User: The target is ferrous iron transport protein A from Lactobacillales.

Target sequence: MYLAMLTKGETGTIARLVGSKQIVKRLTDLGFVPGAEITVRNELAGDLIVDLKGTRLALNRSMAMHILLR

Starting binder: MPSFRLLFLLLSPGGQLVMVRVVVTLESIDVEVFGEGLEFSEEELEELRKKFYKRLKAAAEEVEDEELREFVLDNLDEIAEKQIEAIKEVMAQ

Predicted starting complex, target first:
Amino acid sequence: MYLAMLTKGETGTIARLVGSKQIVKRLTDLGFVPGAEITVRNELAGDLIVDLKGTRLALNRSMAMHILLR
Amino acid sequence: MPSFRLLFLLLSPGGQLVMVRVVVTLESIDVEVFGEGLEFSEEELEELRKKFYKRLKAAAEEVEDEELREFVLDNLDEIAEKQIEAIKEVMAQ
């Protein structure tokens, strides 16, 4: 299940990342690692605002399709 | 001094990773863009500006500090425009 499928108030646990080495490295550096919990604070048409390890991030839908949940 | 912080992580239509960091205080609006080989048409930039505006608004509504919240909400257009201007500067490099 992709992160892009979560809606407001839902929490997911990251299973793995998909995409190019550059995308995976950048997401990993920001804390998108297996086992990390991510909470959706807001959603509009697949674009998300999430909390990850105390950091608030805005992801577009394309980016959120690179993050798989358990 | 309280601050509003939002980090945008985007894939452009061409598949380039774009990071936009926004930090707003009552004294400043700071925007930093990081990305390589960025290409956006004028139409794509306008759509992105609208998305920045909506995301800023949604995040700002959750700010606890009333004065900061009102400041960000009153300046959404300016912040979103600064994000677009910063992207254009990186594209021109």

All structures and binding outcomes here are predictions from a modeled interface, not measurements.

What happens with two binder mutations, R to D at position 5 and L to F at position 10?

Reply: This variant is predicted to bind much more tightly and becomes the parent sequence. The mutated residues hardly explain it: position 5 only grazes target R56 either way, and F10 brushes target N60 and M63 where L10 rested against N60. Elsewhere, binder R55 gains a salt bridge to target D47, which may contribute.

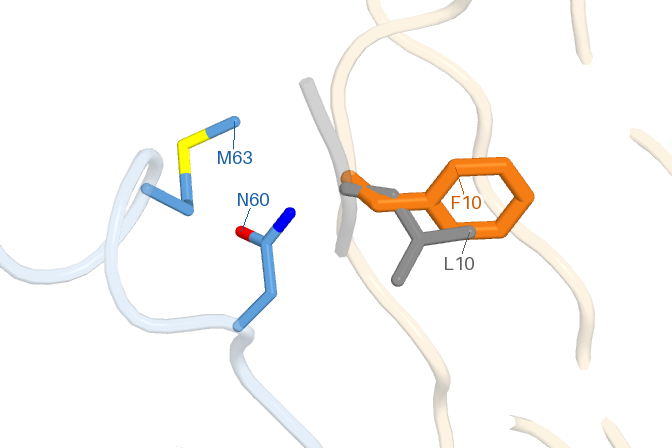
L to F at position 10 beside target N60 and M63, with the old side chain gray, the new one orange and target residues blue. Each close-up shows one of several predicted models, with close polar atoms joined by dashes; the text goes by what most predictions agree on, which may be fewer bonds.

User: What about F to I at position 8 with L to W at position 11?

Reply: Computed binding goes down, so the parent sequence stays. I8 still meets target A58, and W11 meets target I23 and M63 as leucine did. Binder L6 loses target A58, but such similar contacts leave the cause unclear.

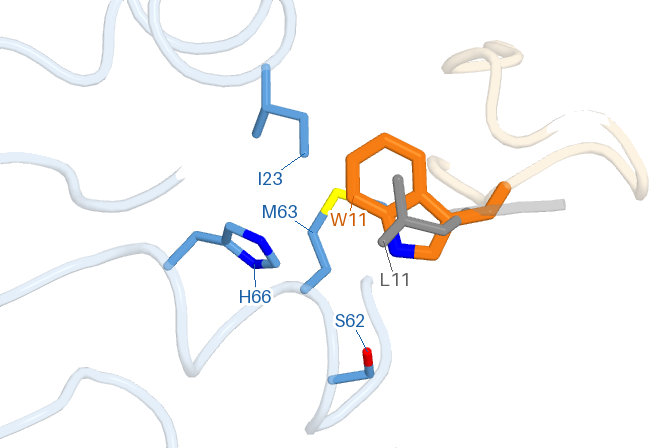
L to W at position 11, with target I23, S62, M63 and H66.

User: And F to L at position 8 with M to L at position 19?

Reply: Predicted affinity is far lower, and neither mutation is kept. In the parent sequence, F8 lies against target A58 and M19 against target L30. The variant cannot be placed reliably on the target, so there are no new contacts to compare.

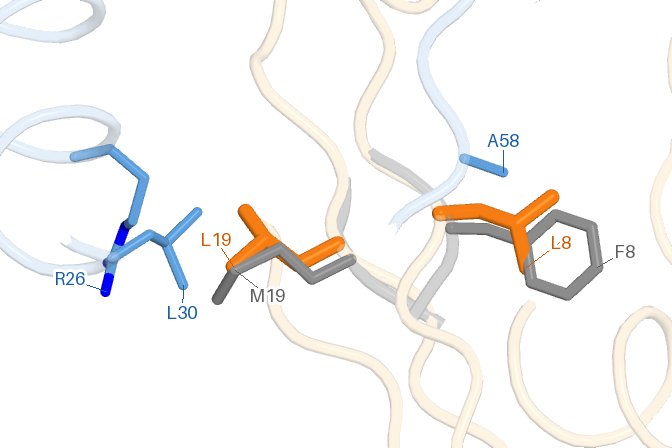
M to L at position 19 and F to L at position 8, with target R26, L30 and A58.

User: How do L to I at position 7, L to F at position 11 and K to W at position 51 fare?

Reply: Computed binding goes up sharply, and all three enter the parent sequence. I7 keeps the backbone hydrogen bonds to target R56 and A58 that pair the two proteins' strands. F11 extends beyond target I23 and M63 to S62 and H66. Where K51 had no lasting contact, W51 hydrogen-bonds to target D47 and lies against L59 and N60. Both rings plausibly cover more surface, though no single mutation can take the credit.

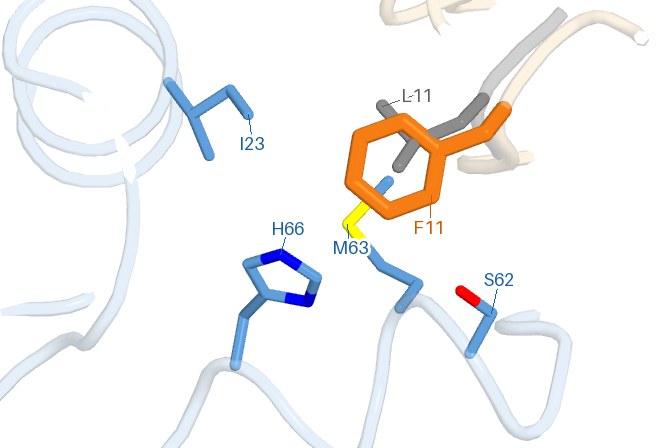
L to F at position 11, among target I23, S62, M63 and H66.

User: What follows from F to H at position 10 and M to Q at position 19?

Reply: The variant is predicted to bind more tightly and is the new parent sequence. H10 stays against target N60 and adds a hydrogen bond to it. Q19 retains methionine's contact with target L30 while hydrogen-bonding to R26. Polar side chains seem to suit these spots because each has a polar partner within reach.

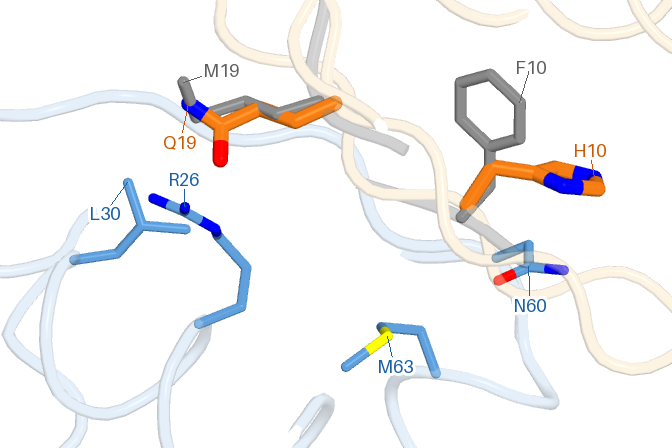
M to Q at position 19 and F to H at position 10, with target R26, L30, N60 and M63.

User: What about F to P at position 11 and R to G at position 55?

Reply: Predicted affinity is lower, so both are dropped. P11 touches target N60 and M63 but loses I23, S62 and H66, along with the backbone hydrogen bond to N60. G55 gives up arginine's hydrogen bond to target N42 and most of its packing. Proline also lacks a backbone NH, and glycine may loosen the binder's helix.

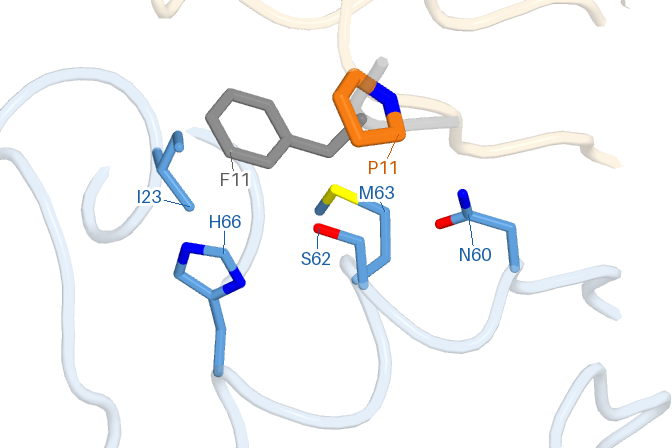
F to P at position 11, near target I23, N60, S62, M63 and H66.

User: Suppose the mutations are I to V at position 7, L to I at position 9 and L to S at position 17.

Reply: Computed binding is about the same, and the parent sequence is retained. V7 and I9 preserve the strand pairing, with I9 trading target R26, L27 and L59 for F32 and L57. S17 loses leucine's packing against target Q22, I23, R26 and M63 but hydrogen-bonds to R26. The gains and losses may cancel.

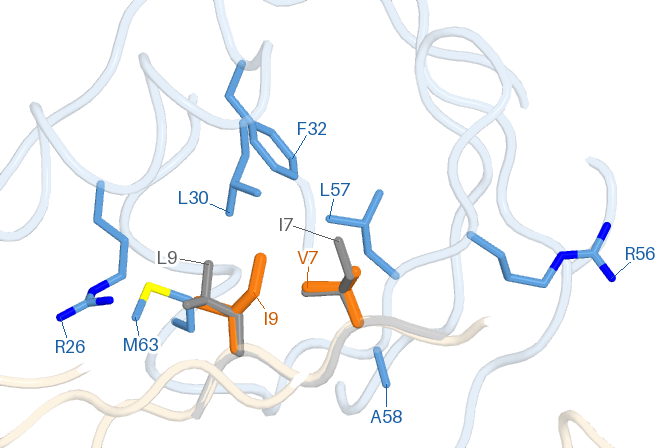
L to I at position 9 and I to V at position 7, with target R26, L30, F32, L57 and A58.

User: How about F to L at position 8 with W to K at position 51?

Reply: This pair is predicted to bind much more weakly and is set aside. L8 still touches target A58, but K51 holds none of tryptophan's contacts with target D47, A58, L59 and N60. That loss is a likely cause, although L8 also appears in an earlier steep drop and may share the blame.

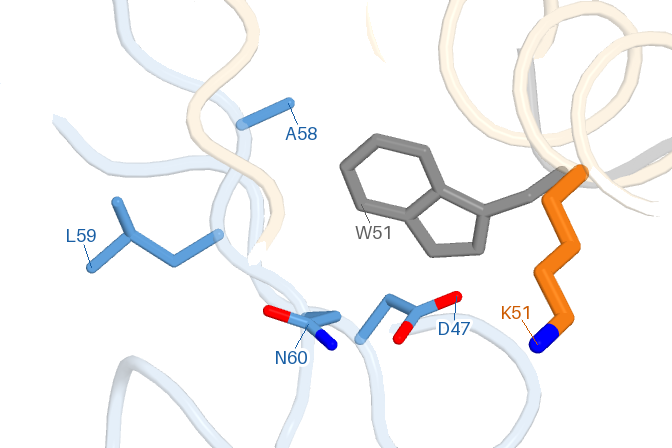
W to K at position 51, beside target D47, A58, L59 and N60.

User: And I to V at position 7 with W to A at position 51?

Reply: Computed binding goes down, leaving the parent sequence in place. V7 reproduces isoleucine's contacts, whereas the small A51 loses tryptophan's packing and its hydrogen bond to target D47. Since V7 also occurs in a variant with little change, position 51 is the likelier cause.

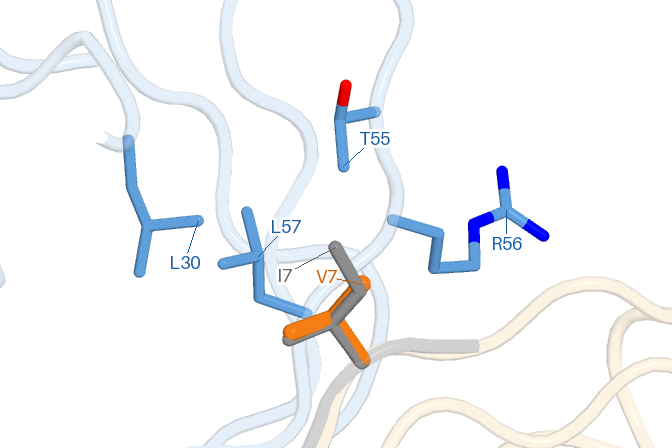
I to V at position 7, with target L30, T55, R56 and L57.

User: What do H to F at position 10, G to S at position 14 and W to R at position 51 do?

Reply: They make predicted affinity far lower, and none carries forward. F10 lacks histidine's hydrogen bond to target N60, and R51 finds no stable partner in tryptophan's place. Loop position 14 stays off the interface. Binder L9 and F11 also lose backbone hydrogen bonds to target N60, suggesting that this end of the strand pairing frays.

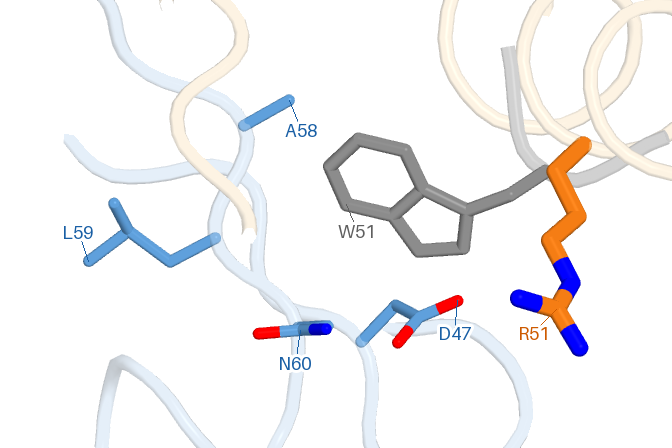
W to R at position 51, near target D47, A58, L59 and N60.

User: What about F to Y at position 11 and A to T at position 58?

Reply: Predicted affinity is essentially unchanged, so the parent sequence stays. Y11 makes the same contacts as phenylalanine, suggesting room for the hydroxyl. Binder T58 sits more closely against target N42 and I49 than alanine did, while binder R55 loses its contact with I49.

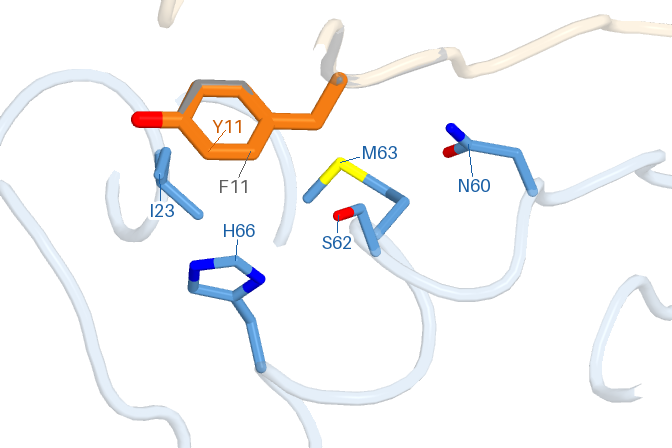
F to Y at position 11, among target I23, N60, S62, M63 and H66.

User: How does L to A at position 6 fare with A to L at position 58?

Reply: The variant is predicted to bind more weakly and is not kept. A6 still reaches target R56 but no longer L57. Binder L58, despite its size, only skims target N42 and I49 as alanine did, and binder R55 loses its hydrogen bond to N42. Either mutation could be responsible.

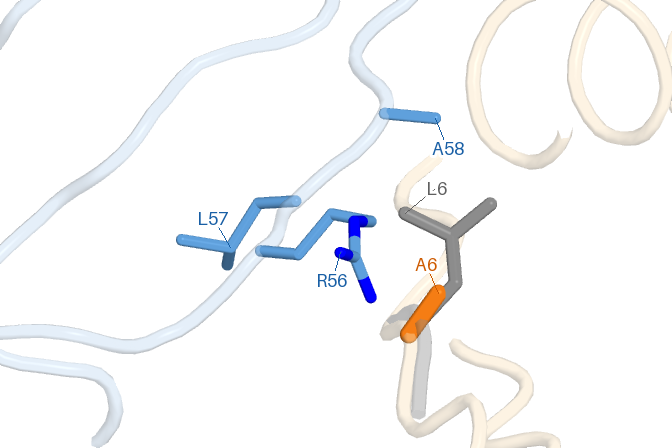
L to A at position 6, beside target R56, L57 and A58.

User: And L to D at position 6 with F to N at position 11?

Reply: Computed binding goes down, and the parent sequence holds. D6 forms a salt bridge with target R56 but loses L57. N11 hydrogen-bonds to target S62 but gives up I23 and H66. The new polar contacts apparently do not repay the lost packing, perhaps because polar groups must shed water to make them.

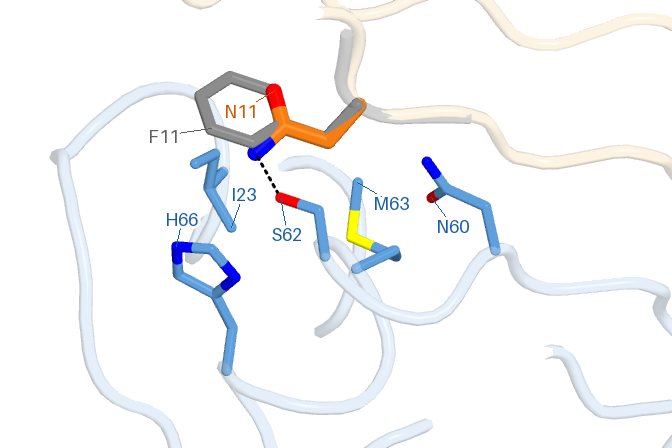
F to N at position 11, with target I23, N60, S62, M63 and H66.

User: What happens with F to L at position 8, L to Y at position 9 and F to W at position 11?

Reply: Predicted affinity is much lower, and all three are discarded. No dependable bound structure emerges, so any explanation is tentative. In the parent sequence, L9 nestles among target R26, L27, L30, L59 and M63, where tyrosine may be too large and polar. L8 and W11 also occur in earlier variants with weaker predicted binding.

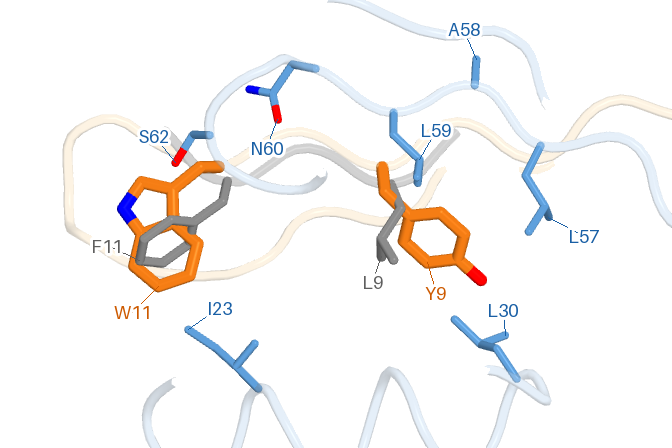
L to Y at position 9 and F to W at position 11, with target I23, L30, L57, L59 and S62.

User: What if L to Y at position 9 comes with W to R at position 51?

Reply: Computed binding again goes down steeply, so the parent sequence is unchanged. The variant's placement is too uncertain to read contacts from. Crowding at binder L9's site and loss of the W51 ring are both plausible causes, and this pair cannot separate them.

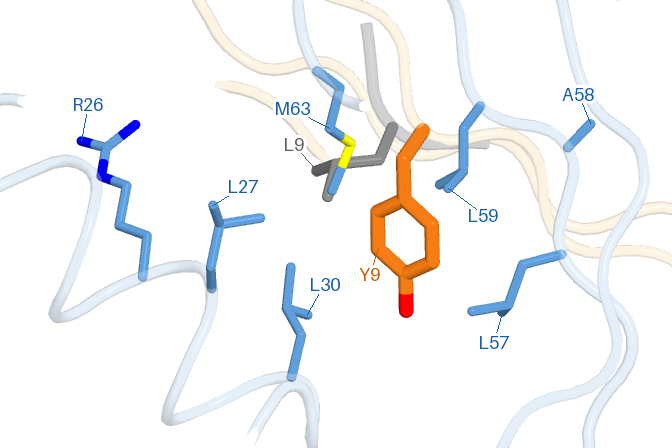
L to Y at position 9, among target R26, L27, L30, L59 and M63.

User: How about F to D at position 8 and R to P at position 55?

Reply: This variant is predicted to bind far more weakly and is dropped. D8 still meets target A58, and P55 meets target I49 and A58. However, binder L9 loses its backbone hydrogen bond to target N60, and binder W51 its hydrogen bond to target D47. A charge against a nonpolar residue and a proline within a helix could each disturb their neighbors.

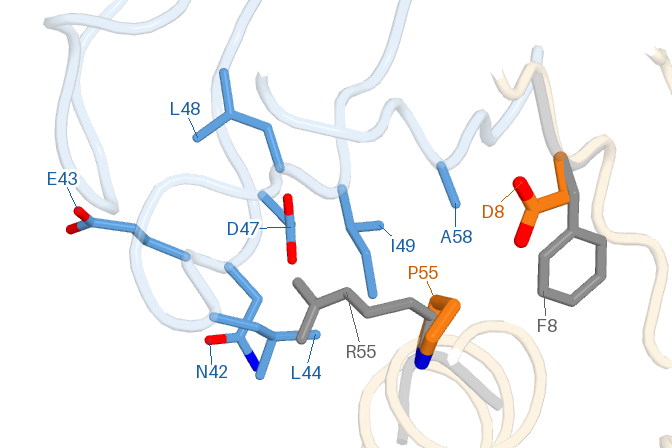
R to P at position 55 and F to D at position 8, with target N42, D47, I49 and A58.

User: And W to R at position 51 with R to D at position 55?

Reply: Predicted affinity is lower, so neither is adopted. R51 forms a salt bridge with target D47 but lacks tryptophan's packing against target A58, L59 and N60. D55 brings its negative charge close to that same D47, and repulsion may offset the bridge.

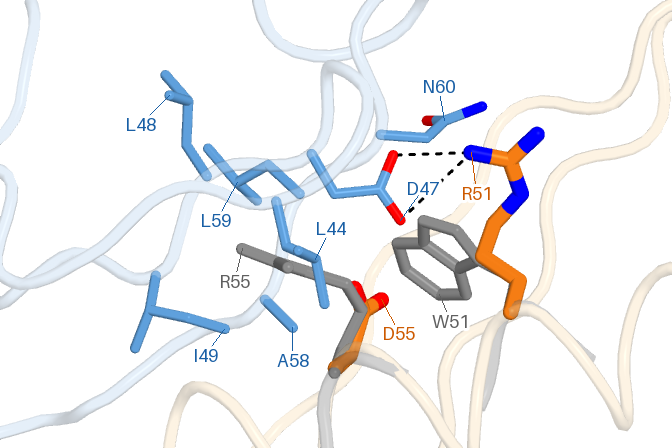
R to D at position 55 and W to R at position 51, with target D47, I49, A58, L59 and N60.

User: What about F to Y at position 8, W to R at position 51 and A to L at position 59?

Reply: Computed binding goes down a long way, and the parent sequence stays. Y8 reaches beyond target A58 to D47, L59 and N60, R51 pairs with target D47, and binder L59 settles against target I49. These additions apparently cannot make up for losing the tryptophan, binder I7's backbone hydrogen bond to target R56 and binder R55's hydrogen bond to target N42.

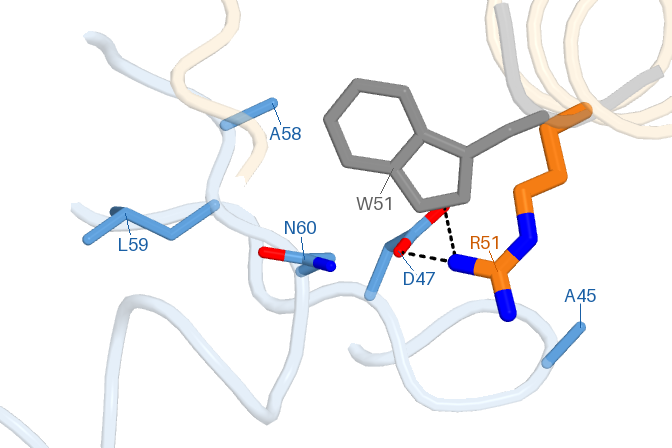
W to R at position 51, beside target A45, D47, A58, L59 and N60.

User: Which design ranks highest overall?

Reply: The current parent sequence does, and it is predicted to bind much more tightly than the start. It carries D5, I7, H10, F11, Q19 and W51.

Final binder: MPSFDLIFLHFSPGGQLVQVRVVVTLESIDVEVFGEGLEFSEEELEELRKWFYKRLKAAAEEVEDEELREFVLDNLDEIAEKQIEAIKEVMAQ

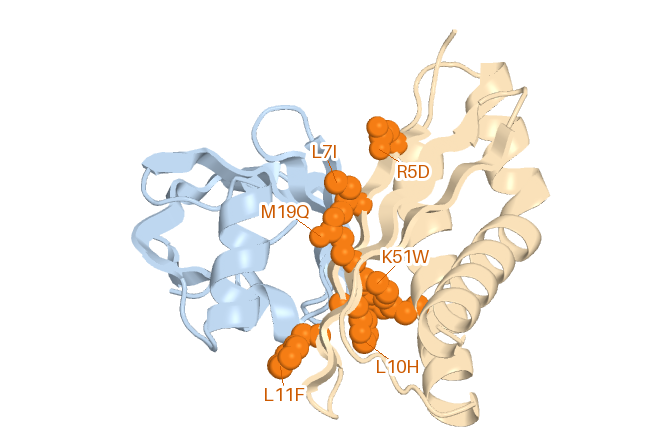
The whole final complex, with the target pale blue, the binder pale orange and side chains that differ from the start as orange spheres.

User: What does this target want from a binder?

Reply: The predictions favor a binder strand whose positions 7 and 9 pair with the backbone of target R56, A58 and N60. Both suit branched aliphatic side chains, with position 9 tucked against target L30 and M63. Around them, the favored residues are leucine at 6, phenylalanine at 8, and phenylalanine or tyrosine at 11 to cover target I23, S62, M63 and H66.

On the binder's helix, they favor tryptophan at 51, which combines broad packing with a hydrogen bond to target D47, and arginine at 55, which reaches target N42. Histidine at 10 and glutamine at 19 supply hydrogen bonds to target N60 and R26.

They disfavor replacing binder F8 or W51, tyrosine at 9, alanine or aspartate at 6, proline, asparagine or tryptophan at 11, and glycine, proline or aspartate at 55. Because the mutations come in groups, each preference is an inference. Overall, the predictions favor adding hydrogen bonds while keeping the packing and strand pairing intact.